User: The target is a resolvase/invertase-type recombinase catalytic domain-containing protein from Eubacteriales, and the binder is a nanobody.

Target sequence: MSRCCIYCRIGGTANEPNQIAMNSQLEMLRKAAEDLGLTVVAEVTVFESGTDLQRQSIKTLIRDGKHGVYDCVLIVDPSSLLRSAEGCTLIGQKLNRHGIRVYTPQGKIQLAPPHAFFYSRYHKEGENDFGPGK

Starting nanobody: QVQLVESGGGLVQAGGSLRLSCAASGFTFEIIKMRWYRQAPGKEREWVAAITTDDGDTYYADSVKGRFTISRDNAKNTVYLQMNSLKPEDTAVYYCNVRVREGEYDFEDYWGQGTQVTVSA

This is the structural model for those sequences.
């Protein structure tokens, strides 16, 4: 059974509307973990900008994944990690290096390769940069 | 065929020590982490310790820090757990786990059958 870390991020401050949004996101992800057969072993909830790659919560997430505290990360969508496609790819590469799968409520996802130009040089035509997931 | 074989469990008095071993064989894909987990009756399986194969870094659950030491012998693909200052709450079945990269984005966990550790008061 895959042991997962739920990661929730709401941009802005911890005010009442944002707390409500955080609680809603967290409840949805708990249900998604159950539906996906994932065992929740950690929940990370942060009120942080989605544009800062140097966030402590991301550094801790990657470190704990490397350590084996959890085996996968469950997020609403990739923008939870970072609001830039290039930044999400970098975070995803670090998680992948340490053997950490990424899930959304819809199932496993693979974060995009670094750049389509570089990806096309190393992959055959017809192989998706998001791959079939196996 | 891939195999994980744990050994070294048993009955020990509180304050005592045990050393668990897990021999991994038959793996053709890269093992990226070797870990120990434990499961007490009626509880969920919990992570205890890990060692990464690329740099040998070790990590521990708070409940065992300072008492347990994970180590490995790369030549034999064997991981060990030295358990000192054992407490009754350490009583559990201990499982060896390896996480294996089987493709660029593909990972599999392999589990041993477990070895019982019982710590009497």
């Amino acid at each position: 059974m895959s042991r997962c870390c739920i990661y929730c991020r709401i941009g802005g401050t911890a005010n009442e509307p944002n707390q409500i949004a955080m609680n809603s996101q967290l409840e949805m992800l708990r249900k998604a973990a159950e539906d996906l057969g994932l065992t929740v072993v950690a929940e990370v909830t942060v009120f942080e900008s989605g544009t800062d790659l140097q966030r402590q919560s991301i550094k801790t997430l990657i470190r704990d994944g490397k350590h084996g505290v959890y085996d996968c990360v469950l997020i609403v969508d990739p923008s939870s990690l970072l609001r830039s496609a290039e930044g999400c790819t970098l975070i995803g590469q670090k998680l992948n290096r340490h053997g950490i799968r990424v899930y959304t409520p819809q199932g496993k996802i693979q974060l995009a390769p670094p750049h389509a130009f570089f990806y096309s040089r190393y992959h055959k035509e017809g192989e998706n940069d998001f791959g079939p997931g196996k | 065929q891939v195999q994980l074989v744990e050994s070294g469990g048993g009955l020990v008095q509180a304050g005592g020590s045990l050393r668990l071993s897990c021999a991994a064989s038959g793996f053709t894909f890269e093992i990226i982490k070797m870990r120990w987990y434990r499961q007490a009756p009626g509880k969920e399986r919990e992570w205890v310790a890990a060692i990464t194969t690329d740099d040998g870094d070790t990590y521990y659950a708070d409940s065992v820090k300072g008492r347990f030491t994970i180590s490995r012998d790369n030549a034999k693909n064997t991981v060990y757990l030295q358990m000192n200052s054992l407490k009754p709450e350490d009583t559990a079945v201990y499982y060896c786990n390896v996480r294996v990269r089987e493709g660029e984005y593909d990972f599999e966990d392999y589990w041993g059958q477990g070895t019982q550790v019982t710590v009497s008061a």

Where do they meet?

Model: The site centres on two target stretches, Gly65 to Asp71 and Asn96 to Arg101. The nanobody's CDR2 loop and framework cover the first, CDR3 mainly covers the second, and CDR1 reaches both. All structures and outcomes here are computed predictions, not laboratory measurements. Numbering runs sequentially along each chain, without an antibody scheme.

User: Does Asp106Gly, in the binder's CDR3, weaken binding?

Model: Yes, predicted binding is far weaker. Asp106 has no steady target contact, yet the glycine design cannot be placed reliably on the target. The contacts don't explain this, though glycine may make the loop too flexible.

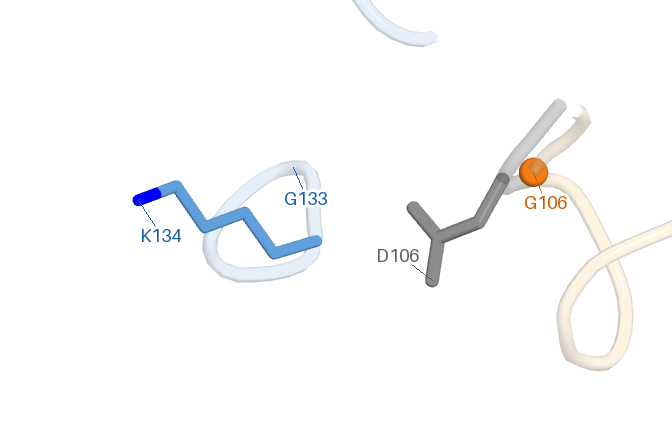
Asp106Gly near target Gly133 and Lys134, with the old side chain gray, the new one orange and target residues blue. In every panel, a dashed line is a polar contact in that particular model; the discussion ignores those that don't recur across predictions.

User: Does Tyr59Gly, in CDR2, reduce the binder's affinity?

Model: No, it raises the predicted affinity, and this becomes the working design. Tyr59 rests against target His67, which glycine only grazes. The binder shifts, bringing its Trp47 and Ala50 against His67 and its Asp57 against target Lys66, while its Arg99 loses a hydrogen bond to the backbone of target Asp71. Removing the ring may let its neighbours settle closer.

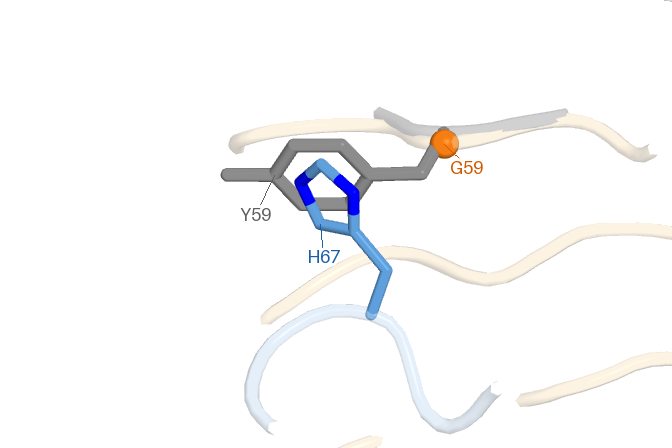
Tyr59Gly beside target His67.

User: True or false: Tyr105Gln, in CDR3, strengthens binding.

Model: True, modelled binding improves, and the mutation is kept. Tyrosine lies against target Asn96 and Gln110 and hydrogen-bonds to the Ala112 backbone. Glutamine keeps the Gln110 contact and hydrogen-bonds to Asn96, a natural pairing of amides. Binder Lys33 and Arg101 also gain hydrogen bonds, and binder Ile32 meets target His98, so the benefit may be spread out.

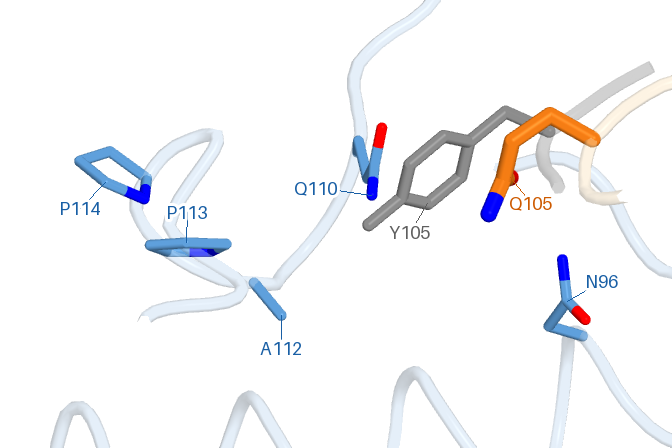
Tyr105Gln with target Asn96, Gln110 and Ala112 to Pro114.

User: Does Ala50Asn, in CDR2, weaken binding?

Model: Yes, it is predicted to. Alanine sits against target His67, and asparagine reaches Gly68 as well. Despite some new contacts elsewhere, binder Arg35 loses its hold on Gly68 and binder Ile32 leaves target His98. The larger side chain probably crowds this spot.

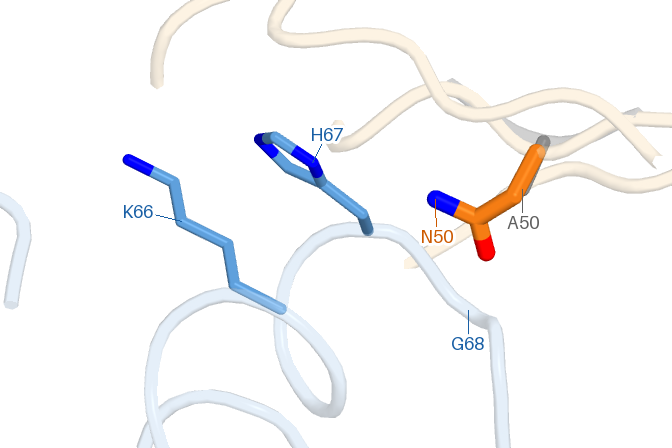
Ala50Asn with target Lys66, His67 and Gly68.

User: Do Asp55Glu and Gly59Ser in CDR2, with Phe107Lys in CDR3, reduce affinity?

Model: Yes, computed affinity falls sharply, and no reliable binding arrangement emerges. In the working design, Asp55 forms a salt bridge with target Lys66, Gly59 grazes His67, and Phe107 lies across target Asn96, Gly99 and Arg101. A lysine near that arginine could be repelled, but the three mutations' effects can't be separated.

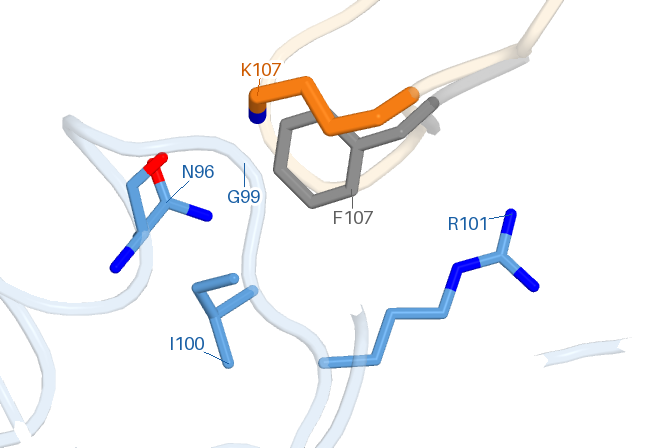
Phe107Lys with target Asn96, Gly99, Ile100 and Arg101.

User: True or false: Ala50Leu strengthens binding.

Model: False; predicted binding gets much weaker. Like asparagine, leucine extends beyond target His67 to Gly68, and binder Arg35 loses its hydrogen bond there. Binder Lys33 also loses its bond to the backbone of target Lys66. With polar and hydrophobic replacements both faring worse, size is the likely problem.

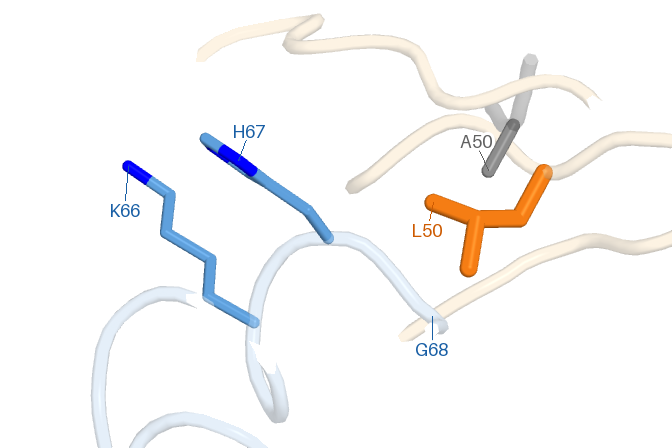
Ala50Leu with target Lys66, His67 and Gly68.

User: Does Phe107Leu, on its own, weaken binding?

Model: Yes, the predicted loss is large. Phenylalanine covers target Asn96, Gly99 and Arg101, whereas the leucine design finds no convincing position. Since leucine is also hydrophobic, the ring's size and flat shape seem to matter.

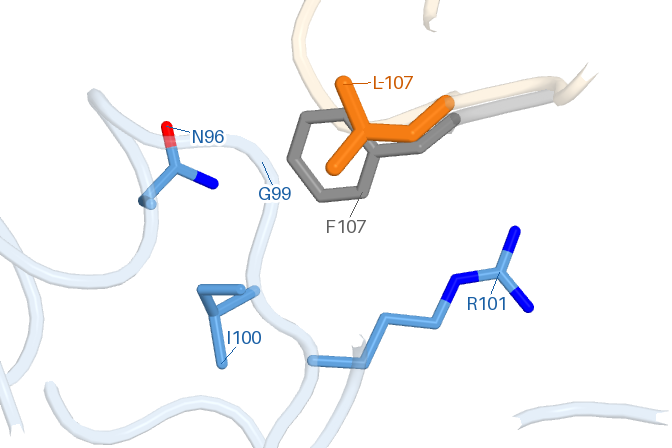
Phe107Leu with target Asn96, Gly99, Ile100 and Arg101.

User: Do Thr52Val and Asp54Glu in CDR2, with Glu102Ile in CDR3, reduce affinity?

Model: No, they raise the computed affinity, and all three join the working design. Valine leans on target Lys66 as threonine does, glutamate preserves aspartate's salt bridge with target Arg97, and binder position 102 has no steady contact either way. These unchanged contacts don't explain the gain, and no single mutation can take the credit.

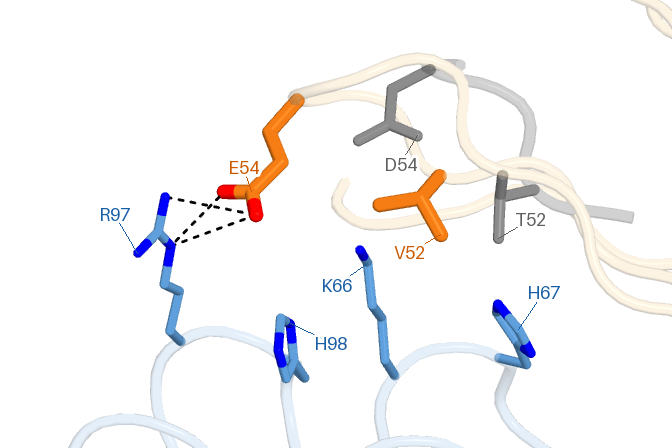
Thr52Val and Asp54Glu with target Lys66, His67, Arg97 and His98.

User: True or false: Ile32Thr in CDR1, with Glu104Leu and Phe107Ile in CDR3, strengthens binding.

Model: False; modelled binding is far weaker, with no dependable placement. Beforehand, Ile32 touches target His98, Glu104 hydrogen-bonds with target Asn96 and His115 and rests on Phe118 and Tyr119, and Phe107 covers target Asn96 and Gly99. Losing the ring again could be enough, though the other mutations may contribute.

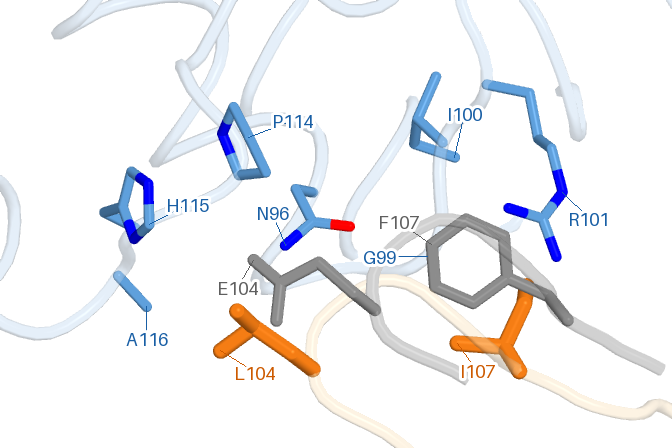
Glu104Leu and Phe107Ile with target Asn96, Gly99 to Arg101 and Pro114 to Ala116.

User: Do Asp55Val, Arg101Tyr and Phe107Pro together weaken binding?

Model: Yes, severely in the prediction, which yields no trustworthy complex. The design gives up Asp55's charge beside target Lys66, the CDR3 arginine that hydrogen-bonds to target Asn96, and the Phe107 ring. Proline may also distort the loop, but each mutation's share is unknown.

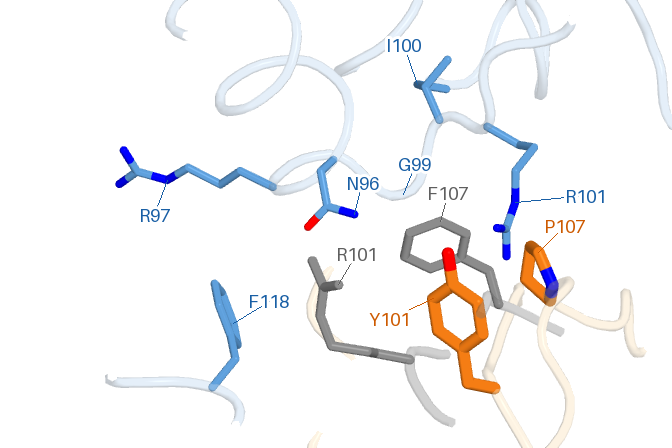
Arg101Tyr and Phe107Pro with target Asn96, Arg97, Gly99 to Arg101 and Phe118.

User: Do Asp55Gly, Arg99Leu and Arg101Asn reduce the binder's affinity?

Model: Yes, expected affinity drops steeply, and the binder's position becomes uncertain. In the working design, Asp55 pairs with target Lys66, Arg99 lies against target Asp71 and bonds to the Gly99 backbone, and binder Arg101 bonds to target Asn96. Disturbing both halves of the site at once may be too much.

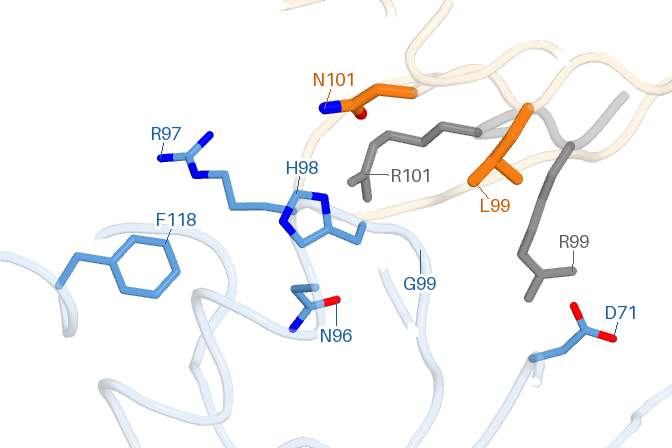
Arg99Leu and Arg101Asn with target Asp71, Asn96 to Gly99 and Phe118.

User: True or false: Arg99Leu alone, in CDR3, strengthens binding.

Model: False; predicted binding gets weaker, though less so than with the triple mutation. The binder shifts, and leucine only brushes target His98 and Gly99. Its side chain cannot replace arginine's hydrogen bond to the Gly99 backbone or offer a positive charge near target Asp71, which probably accounts for the loss.

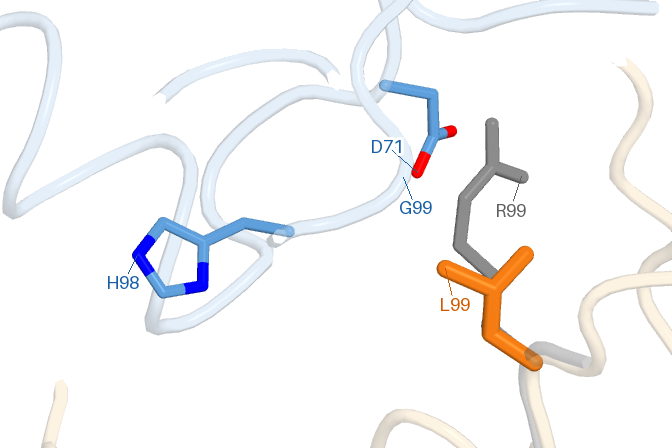
Arg99Leu with target Asp71, His98 and Gly99.

User: Does Val52Gln, in CDR2, weaken binding?

Model: Yes, modelled binding weakens. Glutamine keeps valine's contact with target Lys66 and even adds a hydrogen bond to its backbone, so the contacts don't explain the decline. Compact, branched side chains such as valine and threonine may fit better than a long, flexible one.

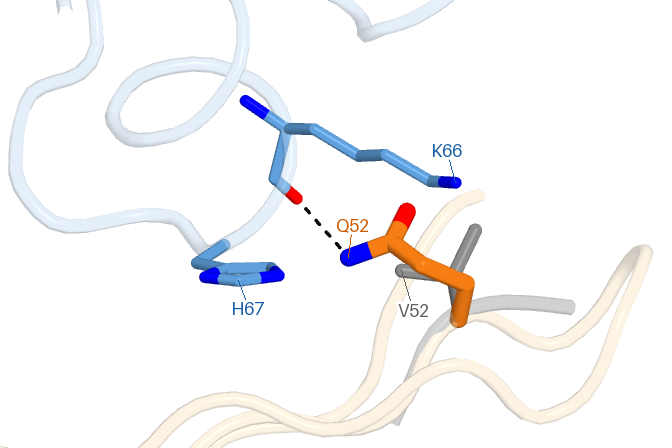
Val52Gln with target Lys66 and His67.

User: Does the reversal Gln105Tyr reduce affinity?

Model: No, it leaves predicted affinity about as is, and the working design keeps glutamine. Tyrosine trades hydrogen bonds with target Asn96 and Arg101 for bonds to the Ala112 and Pro113 backbone, and lies against Asn96, Gln110 and Pro114. The exchanges appear to balance, so glutamine's earlier advantage may depend on the surrounding sequence.

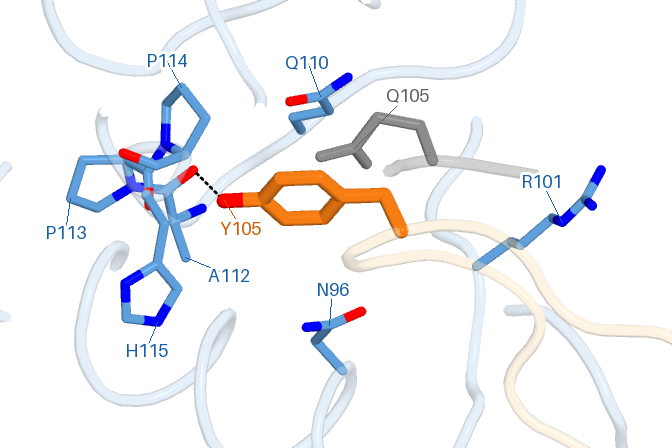
Gln105Tyr with target Asn96, Arg101, Gln110 and Ala112 to His115.

User: True or false: Asp55Val alone strengthens binding.

Model: False; computed binding gets far weaker. Aspartate forms a salt bridge with target Lys66, while valine makes no lasting target contact. With the mutation isolated, that charge pair looks like a major anchor for CDR2.

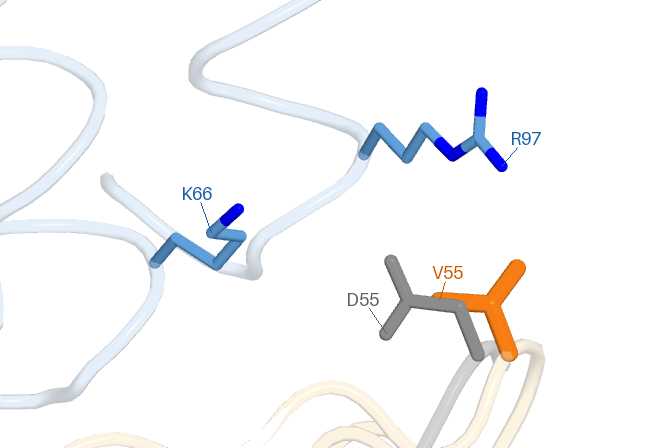
Asp55Val with target Lys66 and Arg97.

User: Do Thr28Asn and Ile32Leu in CDR1, with Asp57Glu in CDR2, weaken binding?

Model: No, predicted binding looks essentially unaffected, and none is carried forward. Position 28 has no steady contact in either form, and Leu32 only skims target Arg97, His98 and Gly99, where isoleucine rests on His98. Glu57 moves its close contact from target Lys66 to His67 but keeps the Lys66 salt bridge and His67 hydrogen bond, which may be why it is tolerated.

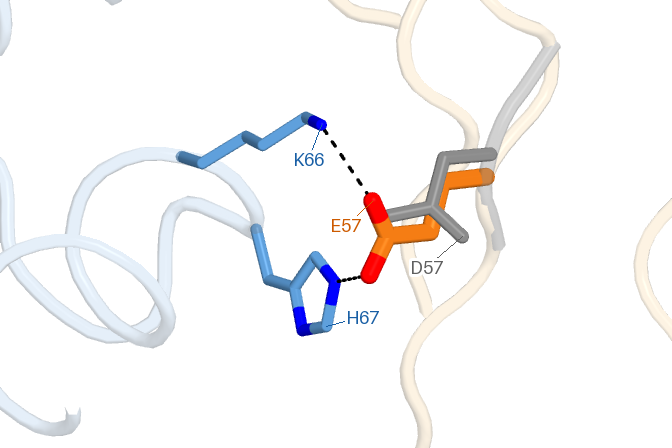
Asp57Glu with target Lys66 and His67.

User: Does Asp57Ser reduce the binder's affinity?

Model: Yes, it reduces the expected affinity. Short, neutral serine hardly reaches target Lys66 and His67, losing both the salt bridge and the hydrogen bond. Gains elsewhere, including a salt bridge from binder Asp106 to target Lys108, apparently don't compensate.

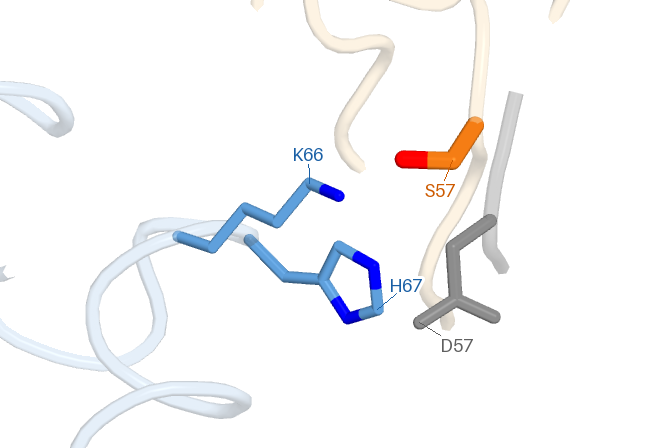
Asp57Ser with target Lys66 and His67.

User: Which design is best overall, and what does this target want from a binder?

Model: The best carries Thr52Val, Asp54Glu, Tyr59Gly, Glu102Ile and Tyr105Gln. It is predicted to bind far better than the starting nanobody, with a confidently modelled interface.

Final sequence: QVQLVESGGGLVQAGGSLRLSCAASGFTFEIIKMRWYRQAPGKEREWVAAIVTEDGDTGYADSVKGRFTISRDNAKNTVYLQMNSLKPEDTAVYYCNVRVRIGEQDFEDYWGQGTQVTVSA

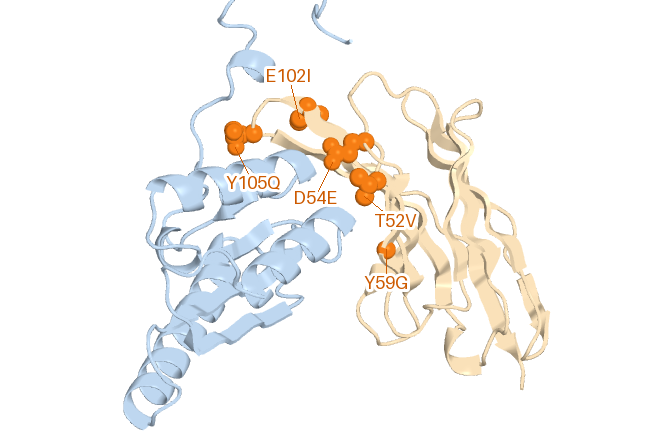
The whole final complex, with the target pale blue, the binder pale orange and side chains that differ from the start as orange spheres.

The predictions favor an acidic CDR2 facing target Lys66 and Arg97. Binder Asp55 has the strongest support, position 57 does better with an acid than with serine, and either acid at 54 pairs with Arg97. Around target His67, they favor small binder residues, alanine at 50 and glycine at 59, with a compact valine at 52.

In CDR3, they favor the Phe107 ring over target Asn96 and Gly99, and Arg99 between target Asp71 and Gly99. Position 105 accepts glutamine or tyrosine in the final sequence. Binder Arg101 and Glu104 hydrogen-bond to the target but change only alongside other mutations, so their individual importance is unresolved. Binder Lys33, Arg35, Tyr37 and Trp47 also line the interface and remain untested.

The predictions argue against enlarging binder position 50, putting glutamine at 52, removing the charges at 55, 57 or 99, or replacing the ring at 107 with a nonaromatic side chain. They also disfavor glycine at 106, where aspartate appears to matter even without a steady target contact.